Substitutions in an antibody Fv designed against a UPF0033 domain-containing protein from Pyrodictium delaneyi

Target sequence: MAQQGEVVDLRGKICPEPYVRAMKLLEQAPKGSVLRIVMDSWRRVIMLVSAVKALGMKVDVAKHDEKSFLITIEKSVEEKKEKS

Starting Fv sequence: VH: QVQLVQSGGEVKKPGASVKVSCKASGYTIDNYLLSWVRQAPGQGLEWMGWIVPNYGAKNYEQKFQGRVTMTTDTSTGTAYMELRSLTSDDTAVYYCARDQVNVGSEDHGGFFSVWGQGTTVTVSS VL: DIQLTQSPDSLAVSLGERATINCKSSQSLLDIYDGENALAWYQQKPGQPPKLLIYWADKRASGVPDRFSGSGSGTDFTLTISSLQAEDVAVYYCQQSDTFPFTFGGGTKVDIK

Structure prediction before any mutation:
């Protein structure tokens, strides 16, 4: 759905909670793809940004309209240390 | 104990810049949203913007956009607010203020539980 | 921007009597995701930073005496001091955190009559 940079609009979505839905979308996104999400809760935007950066991924936040934000996430190609 | 300790008061001329520091102790600065709030003499409180220290995310109130830069040095636990092109309208006490909730928390935040002592900036000819 | 209008601008109340401060928001502060109102109350004494009293419209912050209570929902909010004491002489501000920019009410000065 968001694999080619299409915008996923989560404004007003209550079930599941927007942060939970955003994290699920990120988990399901193809590695190396760009995920674009619109959210209308500054708190959930900060939660998402914090989580994404903790995973070592690049994230950008821009104002979308008066009360919402566009979050752009570059899902990293698998990040890892040498294993064996 | 959680504290925010700000730099001392400053007197500036119009057109100058000021940089106020805010040193956190008793907690890890990068885990909490930090705001800057000012108060002109005899006036109410005005929110200027916020920063999430560890992640560099920032949001400035529109009237300060282009004149303000908020930064952090997480190695020293210190936040900075620089305001440029000062006028007499910028005479105020400047506060740093910490959100009561951790940036990773699901609880709704944006309420300031810890405040610095304030830094008086006086802009006069 | 969300405008917060406080009333009255100033209030004189006898020791031990009830003080009531109102805050009206230009938009609902009810967060649809968690069902809480994004409104706080602060106390500020001369020469001091503000002190958080109430968050979520009705939750007392740690260490705040029981005589302080908050109520209201949506656009209309009230701070009540049930029995005013001398140390309660201060300016009181409401603040919303529903959306950026965060905004404060104009303040209400409370004095002893």
């Amino acid at each position: 759905m968001a694999q080619q940079g299409e915008v996923v609009d989560l404004r007003g979505k209550i079930c599941p909670e927007p942060y939970v839905r955003a994290m699920k979308l990120l988990e399901q996104a193809p590695k190396g793809s760009v995920l674009r999400i619109v959210m209308d809760s500054w708190r959930r935007v900060i939660m998402l940004v914090s989580a994404v950066k903790a995973l070592g991924m690049k994230v950008d936040v821009a104002k979308h309209d008066e009360k919402s934000f566009l979050i752009t996430i570059e899902k990293s190609v698998e990040e890892k240390k040498e294993k064996s | 104990q959680v504290q925010l300790v700000q730099s001392g008061g400053e007197v500036k001329k119009p057109g100058a810049s000021v940089k106020v520091s805010c040193k956190a102790s008793g907690y890890t600065i990068d885990n909490y949203l930090l705001s800057w709030v000012r108060q002109a003499p005899g006036q109410g409180l005005e929110w200027m913007g916020w920063i999430v220290p560890n992640y560099g995310a920032k949001n400035y109130e529109q009237k300060f956009q282009g004149r303000v830069t908020m930064t952090t040095d997480t190695s020293t636990g210190t936040a900075y607010m620089e305001l440029r092109s000062l006028t007499s309208d910028d005479t105020a006490v400047y506060y740093c203020a910490r959100d009561q909730v951790n940036v990773g928390s699901e609880d709704h935040g944006g309420f300031f539980s810890v405040w610095g002592q304030g830094t008086t900036v006086t802009v006069s000819s | 921007d969300i405008q917060l209008t406080q009333s009255p601008d100033s209030l004189a109340v006898s020791l031990g009597e009830r003080a009531t401060i109102n805050c009206k928001s230009s938009q609902s502060l009810l967060d649809i995701y968690d069902g809480e109102n994004a409104l706080a109350w602060y106390q500020q004494k001369p020469g001091q930073p503000p002190k958080l009293l109430i968050y979520w419209a009705d939750k007392r912050a740690s260490g705040v005496p029981d005589r302080f209570s908050g109520s209201g929902s949506g656009t209309d909010f009230t701070l009540t001091i049930s029995s005013l004491q001398a140390e309660d002489v201060a300016v009181y501000y409401c603040q919303q955190s529903d959306t950026f920019p965060f905004t404060f009410g104009g303040g209400t000065k409370v004095d002893i009559k």

The site takes in helical target residues, including W42, R43, R44, I46, M47, S50 and K53, loop residues such as G12, D40 and K67, and F69 on a strand. Numbering is sequential along each chain. All structures and binding outcomes here are computed, and none has been measured. Each mutant is made from and compared with the reference, the best design so far, which is initially the starting Fv.

What happens with heavy-chain Y55K/N102R and light-chain Q27K?

Prediction: The modelled interface deteriorates sharply. In the reference, heavy-chain Y55 rests on target S50 and K53, the heavy-chain N102 backbone hydrogen-bonds to target R43, and light-chain Q27 meets target K67. The mutant cannot be placed reliably. Each substitution brings positive charge near a basic residue, so repulsion is plausible, though none can be blamed individually.

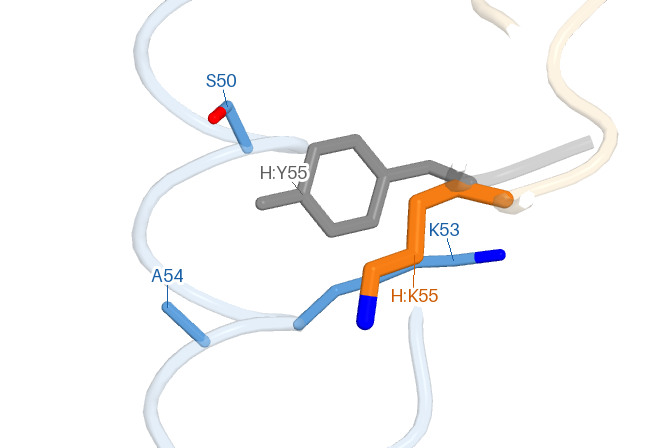
Heavy-chain Y55K overlaid on the reference pose, with the old side chain gray, the new one orange and target S50, K53 and A54 blue. In every panel, a dashed line is a polar contact in that particular model; only those that persist from model to model count as bonds in the text.

How does heavy-chain L33E/D107V with light-chain T99V fare?

Prediction: Predicted affinity decreases. Heavy-chain L33 in CDR-H1 only grazes target W42 and I46, whereas glutamate packs against I46 and forms a salt bridge with target R43. Heavy-chain V107 keeps the backbone hydrogen bond to R43, and light-chain V99 reaches target K67. These mostly favorable-looking contacts do not explain the decline.

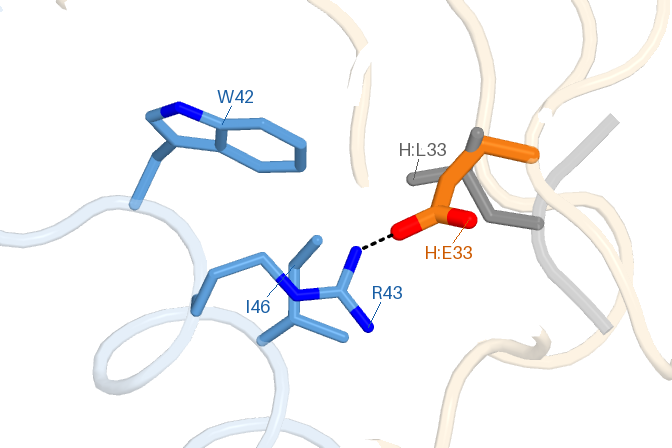
Heavy-chain L33E with target W42, R43 and I46.

What does light-chain F102L do?

Prediction: It causes a large decrease in predicted affinity. The CDR-L3 phenylalanine lies against target W42, and with leucine no dependable binding arrangement emerges. The tryptophan probably needs a broad aromatic partner here, which a smaller, branched side chain cannot replace.

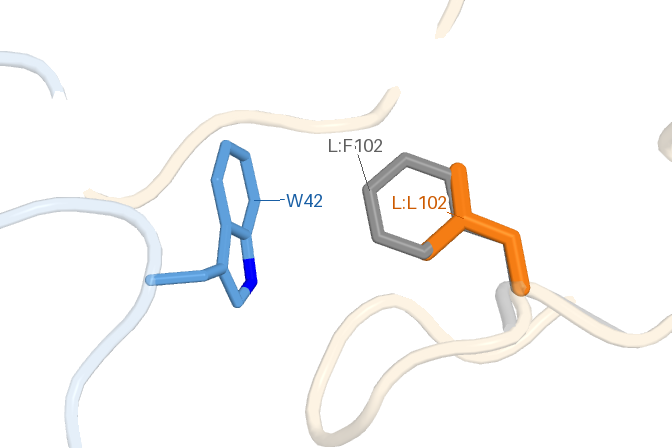
Light-chain F102L overlaid on the reference pose, with target W42.

What follows from heavy-chain H108E?

Prediction: Predicted affinity is essentially unchanged, and the substitution is not kept. This CDR-H3 histidine brushes target W42 and R43, while glutamate packs against W42. The Fv shifts: heavy-chain Y55 gains a hydrogen bond to target S50, but heavy-chain S105 and light-chain Y33 lose theirs to target R43 and G12, respectively. Gains and losses appear to cancel.

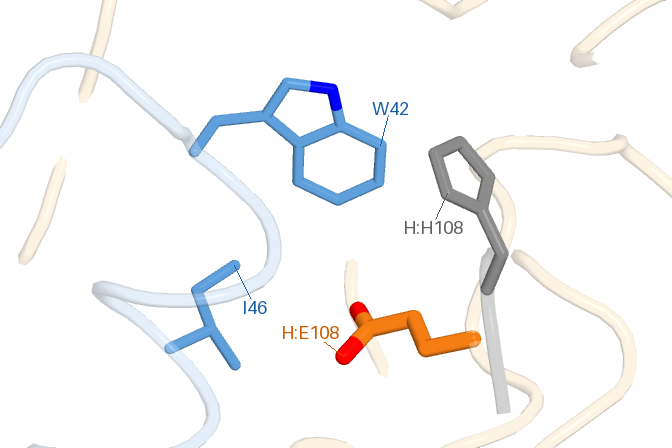
Heavy-chain H108E with target W42 and I46, the reference overlaid on the mutant's pose.

How does heavy-chain G110S compare with the reference?

Prediction: The modelled interface deteriorates. Serine packs against target W42, which glycine hardly reaches. Target R43 gains heavy-chain D99 and G109 as partners and loses heavy-chain S105. The contacts give no clear cause, although CDR-H3 may need glycine's backbone freedom here.

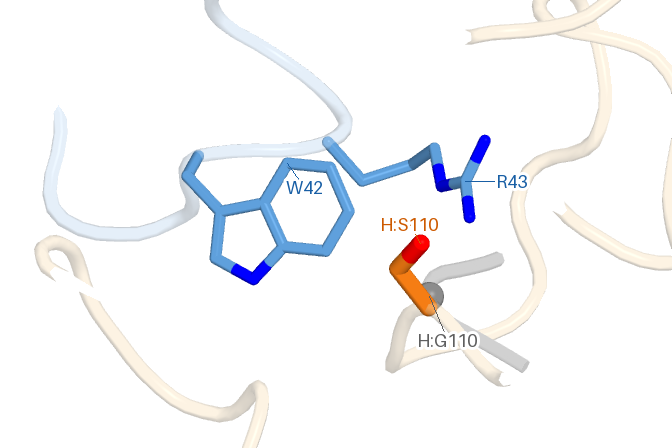
Heavy-chain G110S with target W42 and R43.

What is the effect of heavy-chain S105G?

Prediction: A decrease in predicted affinity follows. The backbone hydrogen bond from this position to target R43 disappears and the Fv shifts. The light chain picks up contacts with target R43 and R44, but heavy-chain W50 and Y55 come away from target I46 and S50. Glycine may leave this part of CDR-H3 too loose.

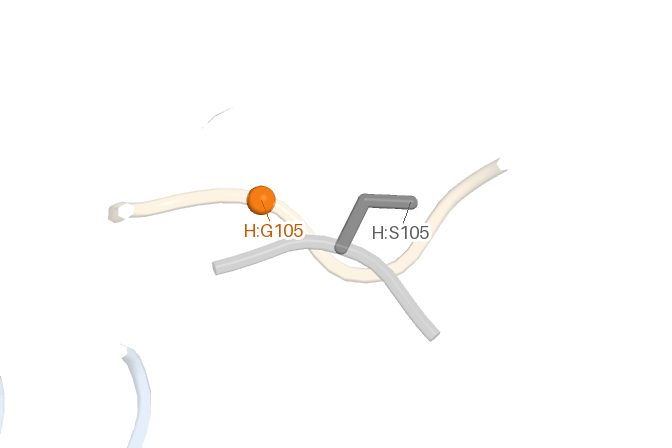
Heavy-chain S105G, the reference overlaid on the mutant's pose, with no target residue near enough to draw.

What happens with light-chain I32L?

Prediction: The modelled interface deteriorates. Isoleucine in CDR-L1 sits against target G12, whereas leucine only skims G12 and D40. Neighboring light-chain Y33 also loses its packing on G12. The two side chains are the same size, so branching probably matters against this target loop.

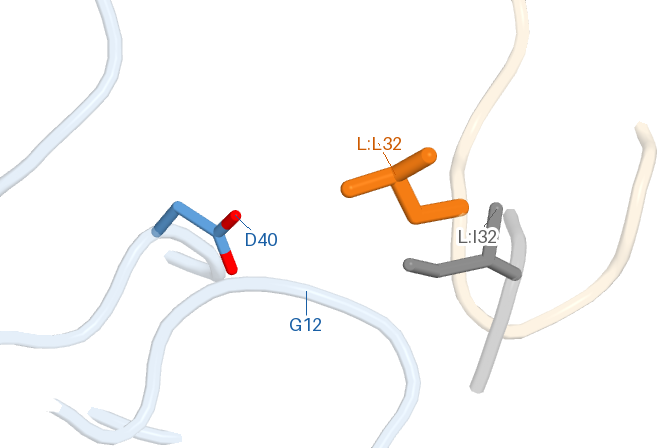
Light-chain I32L with target G12 and D40.

How does light-chain D31K fare?

Prediction: Predicted affinity decreases. Neither residue holds a steady contact with the target, so direct contacts offer no explanation. With target R44 nearby, exchanging negative charge for positive may be electrostatically unfavorable.

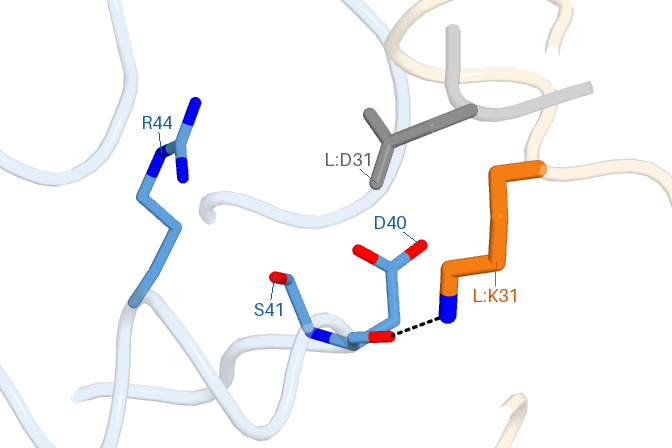
Light-chain D31K with target D40, S41 and R44.

What does light-chain Q27L/Y33L/S97N do?

Prediction: The modelled interface deteriorates greatly, leaving no trustworthy pose. In the reference, light-chain Y33 nestles among target G12, K13, P18, D40, S41 and R44, hydrogen-bonding to D40 and the G12 backbone. Leucine lacks both its ring and its hydroxyl. That is a likely cost, but the other substitutions alter partners of target K67 and W42 and may contribute.

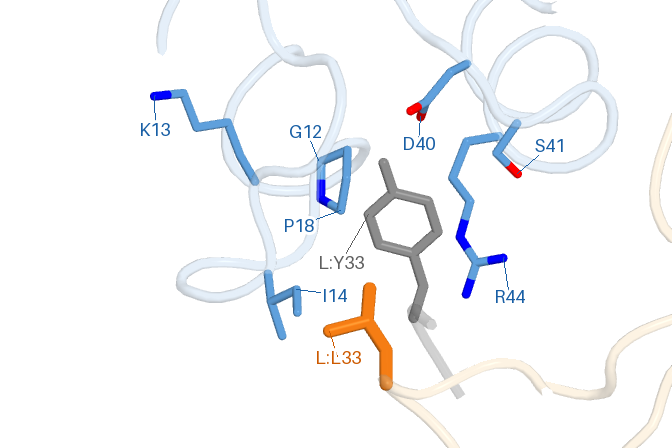
Light-chain Y33L overlaid on the reference pose, with target G12, K13, I14, P18, D40, S41 and R44.

What follows from heavy-chain V103Y?

Prediction: Predicted affinity decreases. Valine in CDR-H3 lightly touches target R43, I46, M47 and S50, while tyrosine finds no lasting contact. The Fv moves, gaining a salt bridge from light-chain D34 to target R44 but losing the hydrogen bond from heavy-chain S105 to target R43. The ring may be too bulky for this helical face.

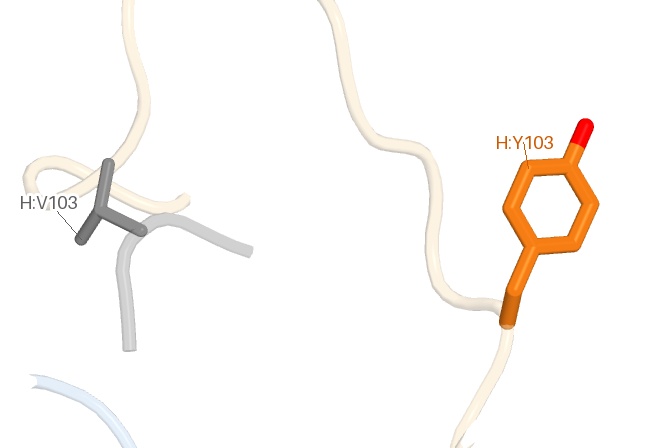
Heavy-chain V103Y, the reference overlaid on the mutant's pose, with no target residue near enough to draw.

What results from heavy-chain G56Q/N102D with light-chain Y33F?

Prediction: Predicted affinity decreases steeply, and the Fv's placement becomes uncertain. Phenylalanine lacks the hydroxyl with which light-chain Y33 can bond to target G12 and D40. The heavy-chain substitutions change residues beside target K53 and R43 at the same time, so the hydroxyl's role is not isolated.

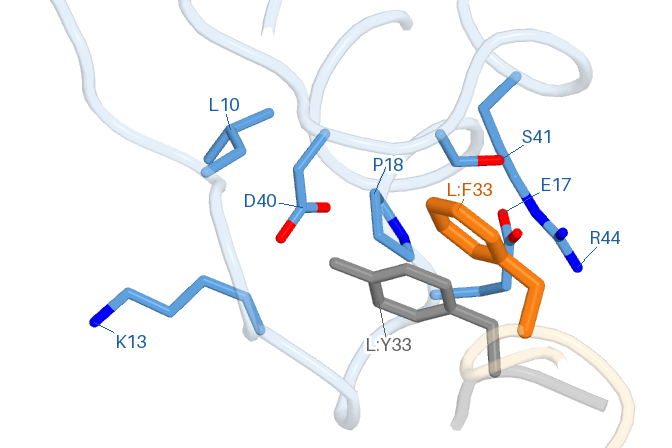
Light-chain Y33F overlaid on the reference pose, with target L10, K13, E17, P18, D40, S41 and R44.

How does heavy-chain G56Y/G109L/G110P compare?

Prediction: The modelled interface deteriorates. Heavy-chain G56 lies just within reach of target K53, and the other two glycines graze target W42. None of the replacements makes a stable contact, and the Fv docks differently. Added bulk or a stiffer backbone could be responsible.

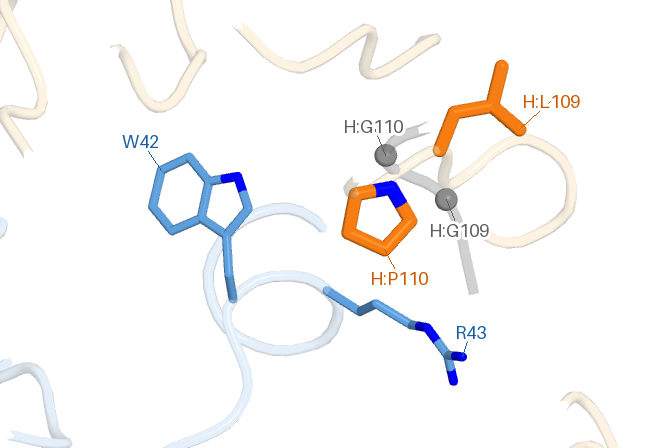
Heavy-chain G109L/G110P with target W42 and R43.

What is the effect of light-chain S97M?

Prediction: There is a large decrease in predicted affinity. The backbone of this CDR-L3 serine hydrogen-bonds to target W42, and methionine alone is enough to leave the complex without a reliable pose. Its long side chain may crowd a spot where the backbone must approach closely.

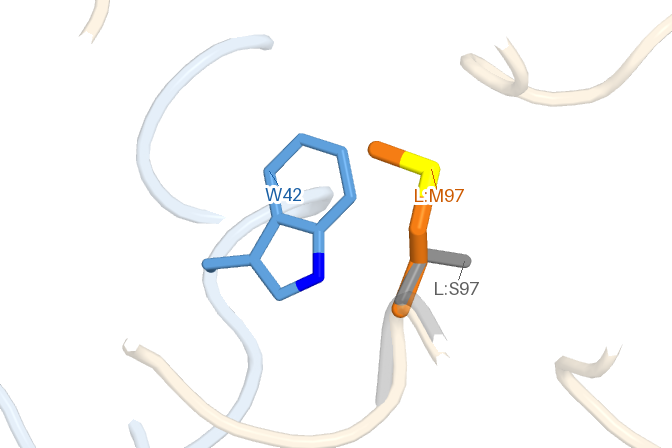
Light-chain S97M overlaid on the reference pose, with target W42.

What happens with heavy-chain Y55R/N102T and light-chain S97I?

Prediction: The modelled interface deteriorates severely, with no convincing placement. Arginine puts positive charge where tyrosine meets target S50 and K53, as lysine does in the earlier mutant. The other substitutions may disturb backbone hydrogen bonds to target R43 and W42. Their separate effects cannot be told apart.

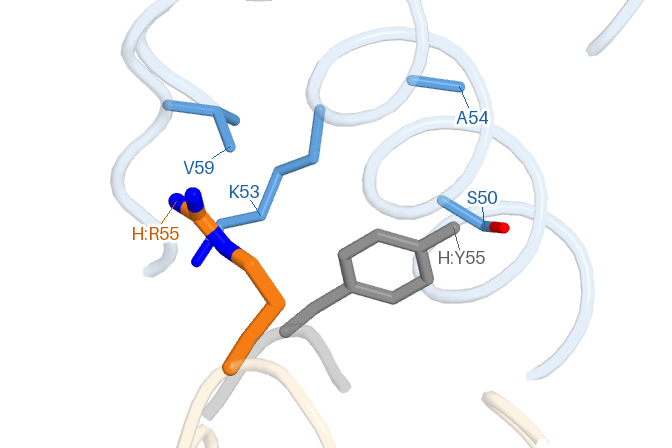
Heavy-chain Y55R overlaid on the reference pose, with target S50, K53, A54 and V59.

What does heavy-chain Y55L do?

Prediction: Predicted affinity increases, and this mutant becomes the reference. Where tyrosine packs against target S50 and K53, the CDR-H2 leucine packs against target V49 and S50, and its backbone hydrogen-bonds to K53. Target R43 loses heavy-chain S105 but gains a bond to the heavy-chain H108 backbone and a salt bridge with light-chain D31. A compact, uncharged side chain seems to fit this helix better.

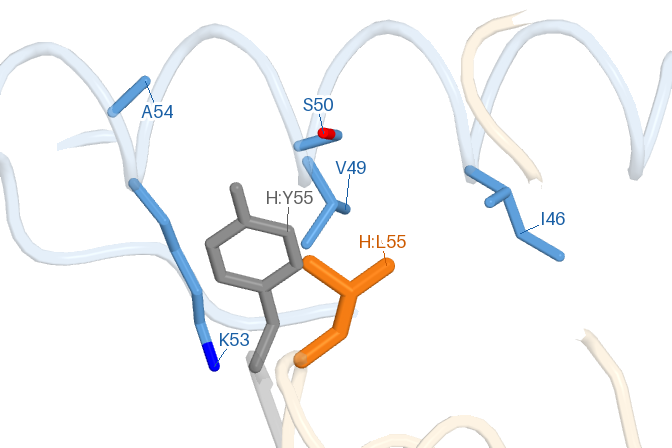
Heavy-chain Y55L with target I46, V49, S50, K53 and A54.

How does heavy-chain H108Y fare?

Prediction: The modelled interface improves, and the substitution joins heavy-chain Y55L in the reference. Tyrosine retains the packing that histidine now has against target W42 and R43 and extends it to M47, although histidine's backbone hydrogen bond to R43 is not retained. The larger ring probably covers more nonpolar surface than histidine or the glutamate tried earlier.

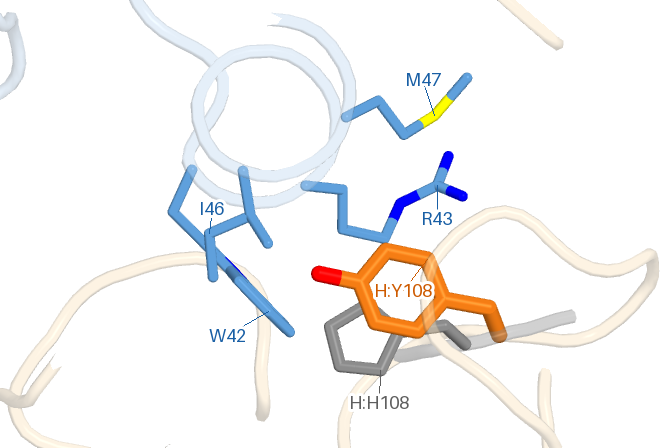
Heavy-chain H108Y with target W42, R43, I46 and M47.

What follows from light-chain A57G/S97V/D98E?

Prediction: Predicted affinity increases, and all three substitutions are kept. Light-chain D98 only brushes target W42, while the longer glutamate forms a salt bridge with target R43. The light-chain V97 backbone keeps the hydrogen bond to W42 and also bonds to R43. Light-chain position 57 makes no steady contact before or after. Heavy-chain V103 gains packing on target M47, while light-chain D31 and Y33 lose contacts with target R44. Better engagement of R43 is a plausible cause, but no substitution can be credited alone.

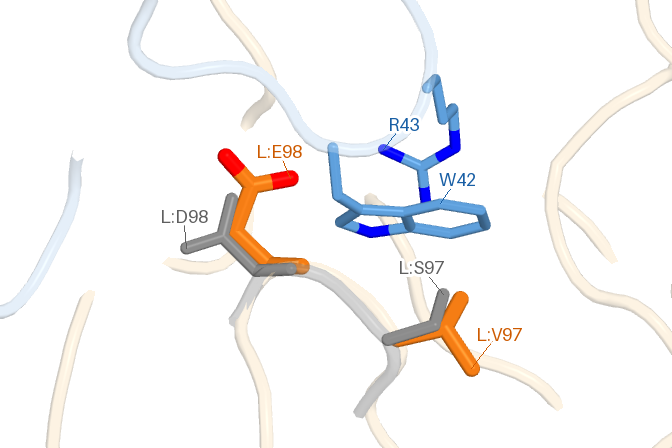
Light-chain S97V/D98E with target W42 and R43.

The best design overall carries heavy-chain Y55L/H108Y and light-chain A57G/S97V/D98E. Its interface is modelled with confidence, and its predicted affinity is far above that of the starting Fv.

Final Fv sequence: VH: QVQLVQSGGEVKKPGASVKVSCKASGYTIDNYLLSWVRQAPGQGLEWMGWIVPNLGAKNYEQKFQGRVTMTTDTSTGTAYMELRSLTSDDTAVYYCARDQVNVGSEDYGGFFSVWGQGTTVTVSS VL: DIQLTQSPDSLAVSLGERATINCKSSQSLLDIYDGENALAWYQQKPGQPPKLLIYWGDKRASGVPDRFSGSGSGTDFTLTISSLQAEDVAVYYCQQVETFPFTFGGGTKVDIK

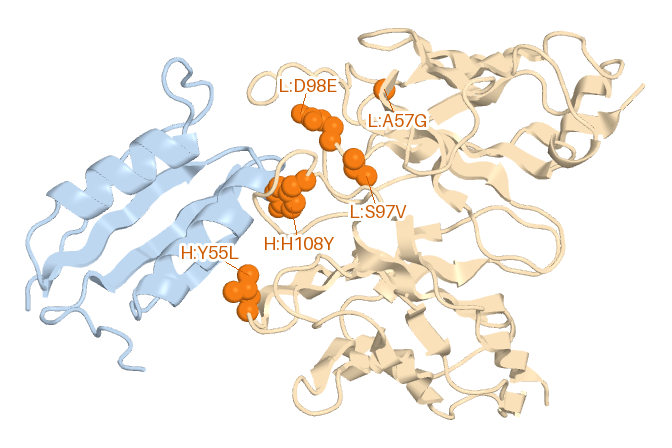
The whole final complex, with the target pale blue, the Fv pale orange and side chains that differ from the start as orange spheres.

The predictions favor a binder that surrounds target W42 and R43. For W42, that means nonpolar and especially aromatic partners: light-chain F100 and F102 and heavy-chain Y108, which also reaches target M47. For R43, it means acids at light-chain 31 and 98 and backbone hydrogen bonds from light-chain 97 and heavy-chain 109, while light-chain D34 pairs with target R44. On one flank, light-chain Y33 supplies a ring and a hydroxyl to target G12 and D40, with isoleucine preferred to leucine beside it. On the other, heavy-chain W50, L55 and V103 lay hydrophobic side chains along the target helix from I46 to K53.

The predictions disfavor lysine at light-chain 31 and, less certainly, positive charge at heavy-chain 55. They also argue against losing the ring at light-chain 102, adding one at heavy-chain 103, or replacing heavy-chain S105 and G110 with glycine and serine, respectively. Light-chain 97 appears best kept small, since serine and valine are accommodated and every mutant with a longer side chain there is predicted to bind far more weakly.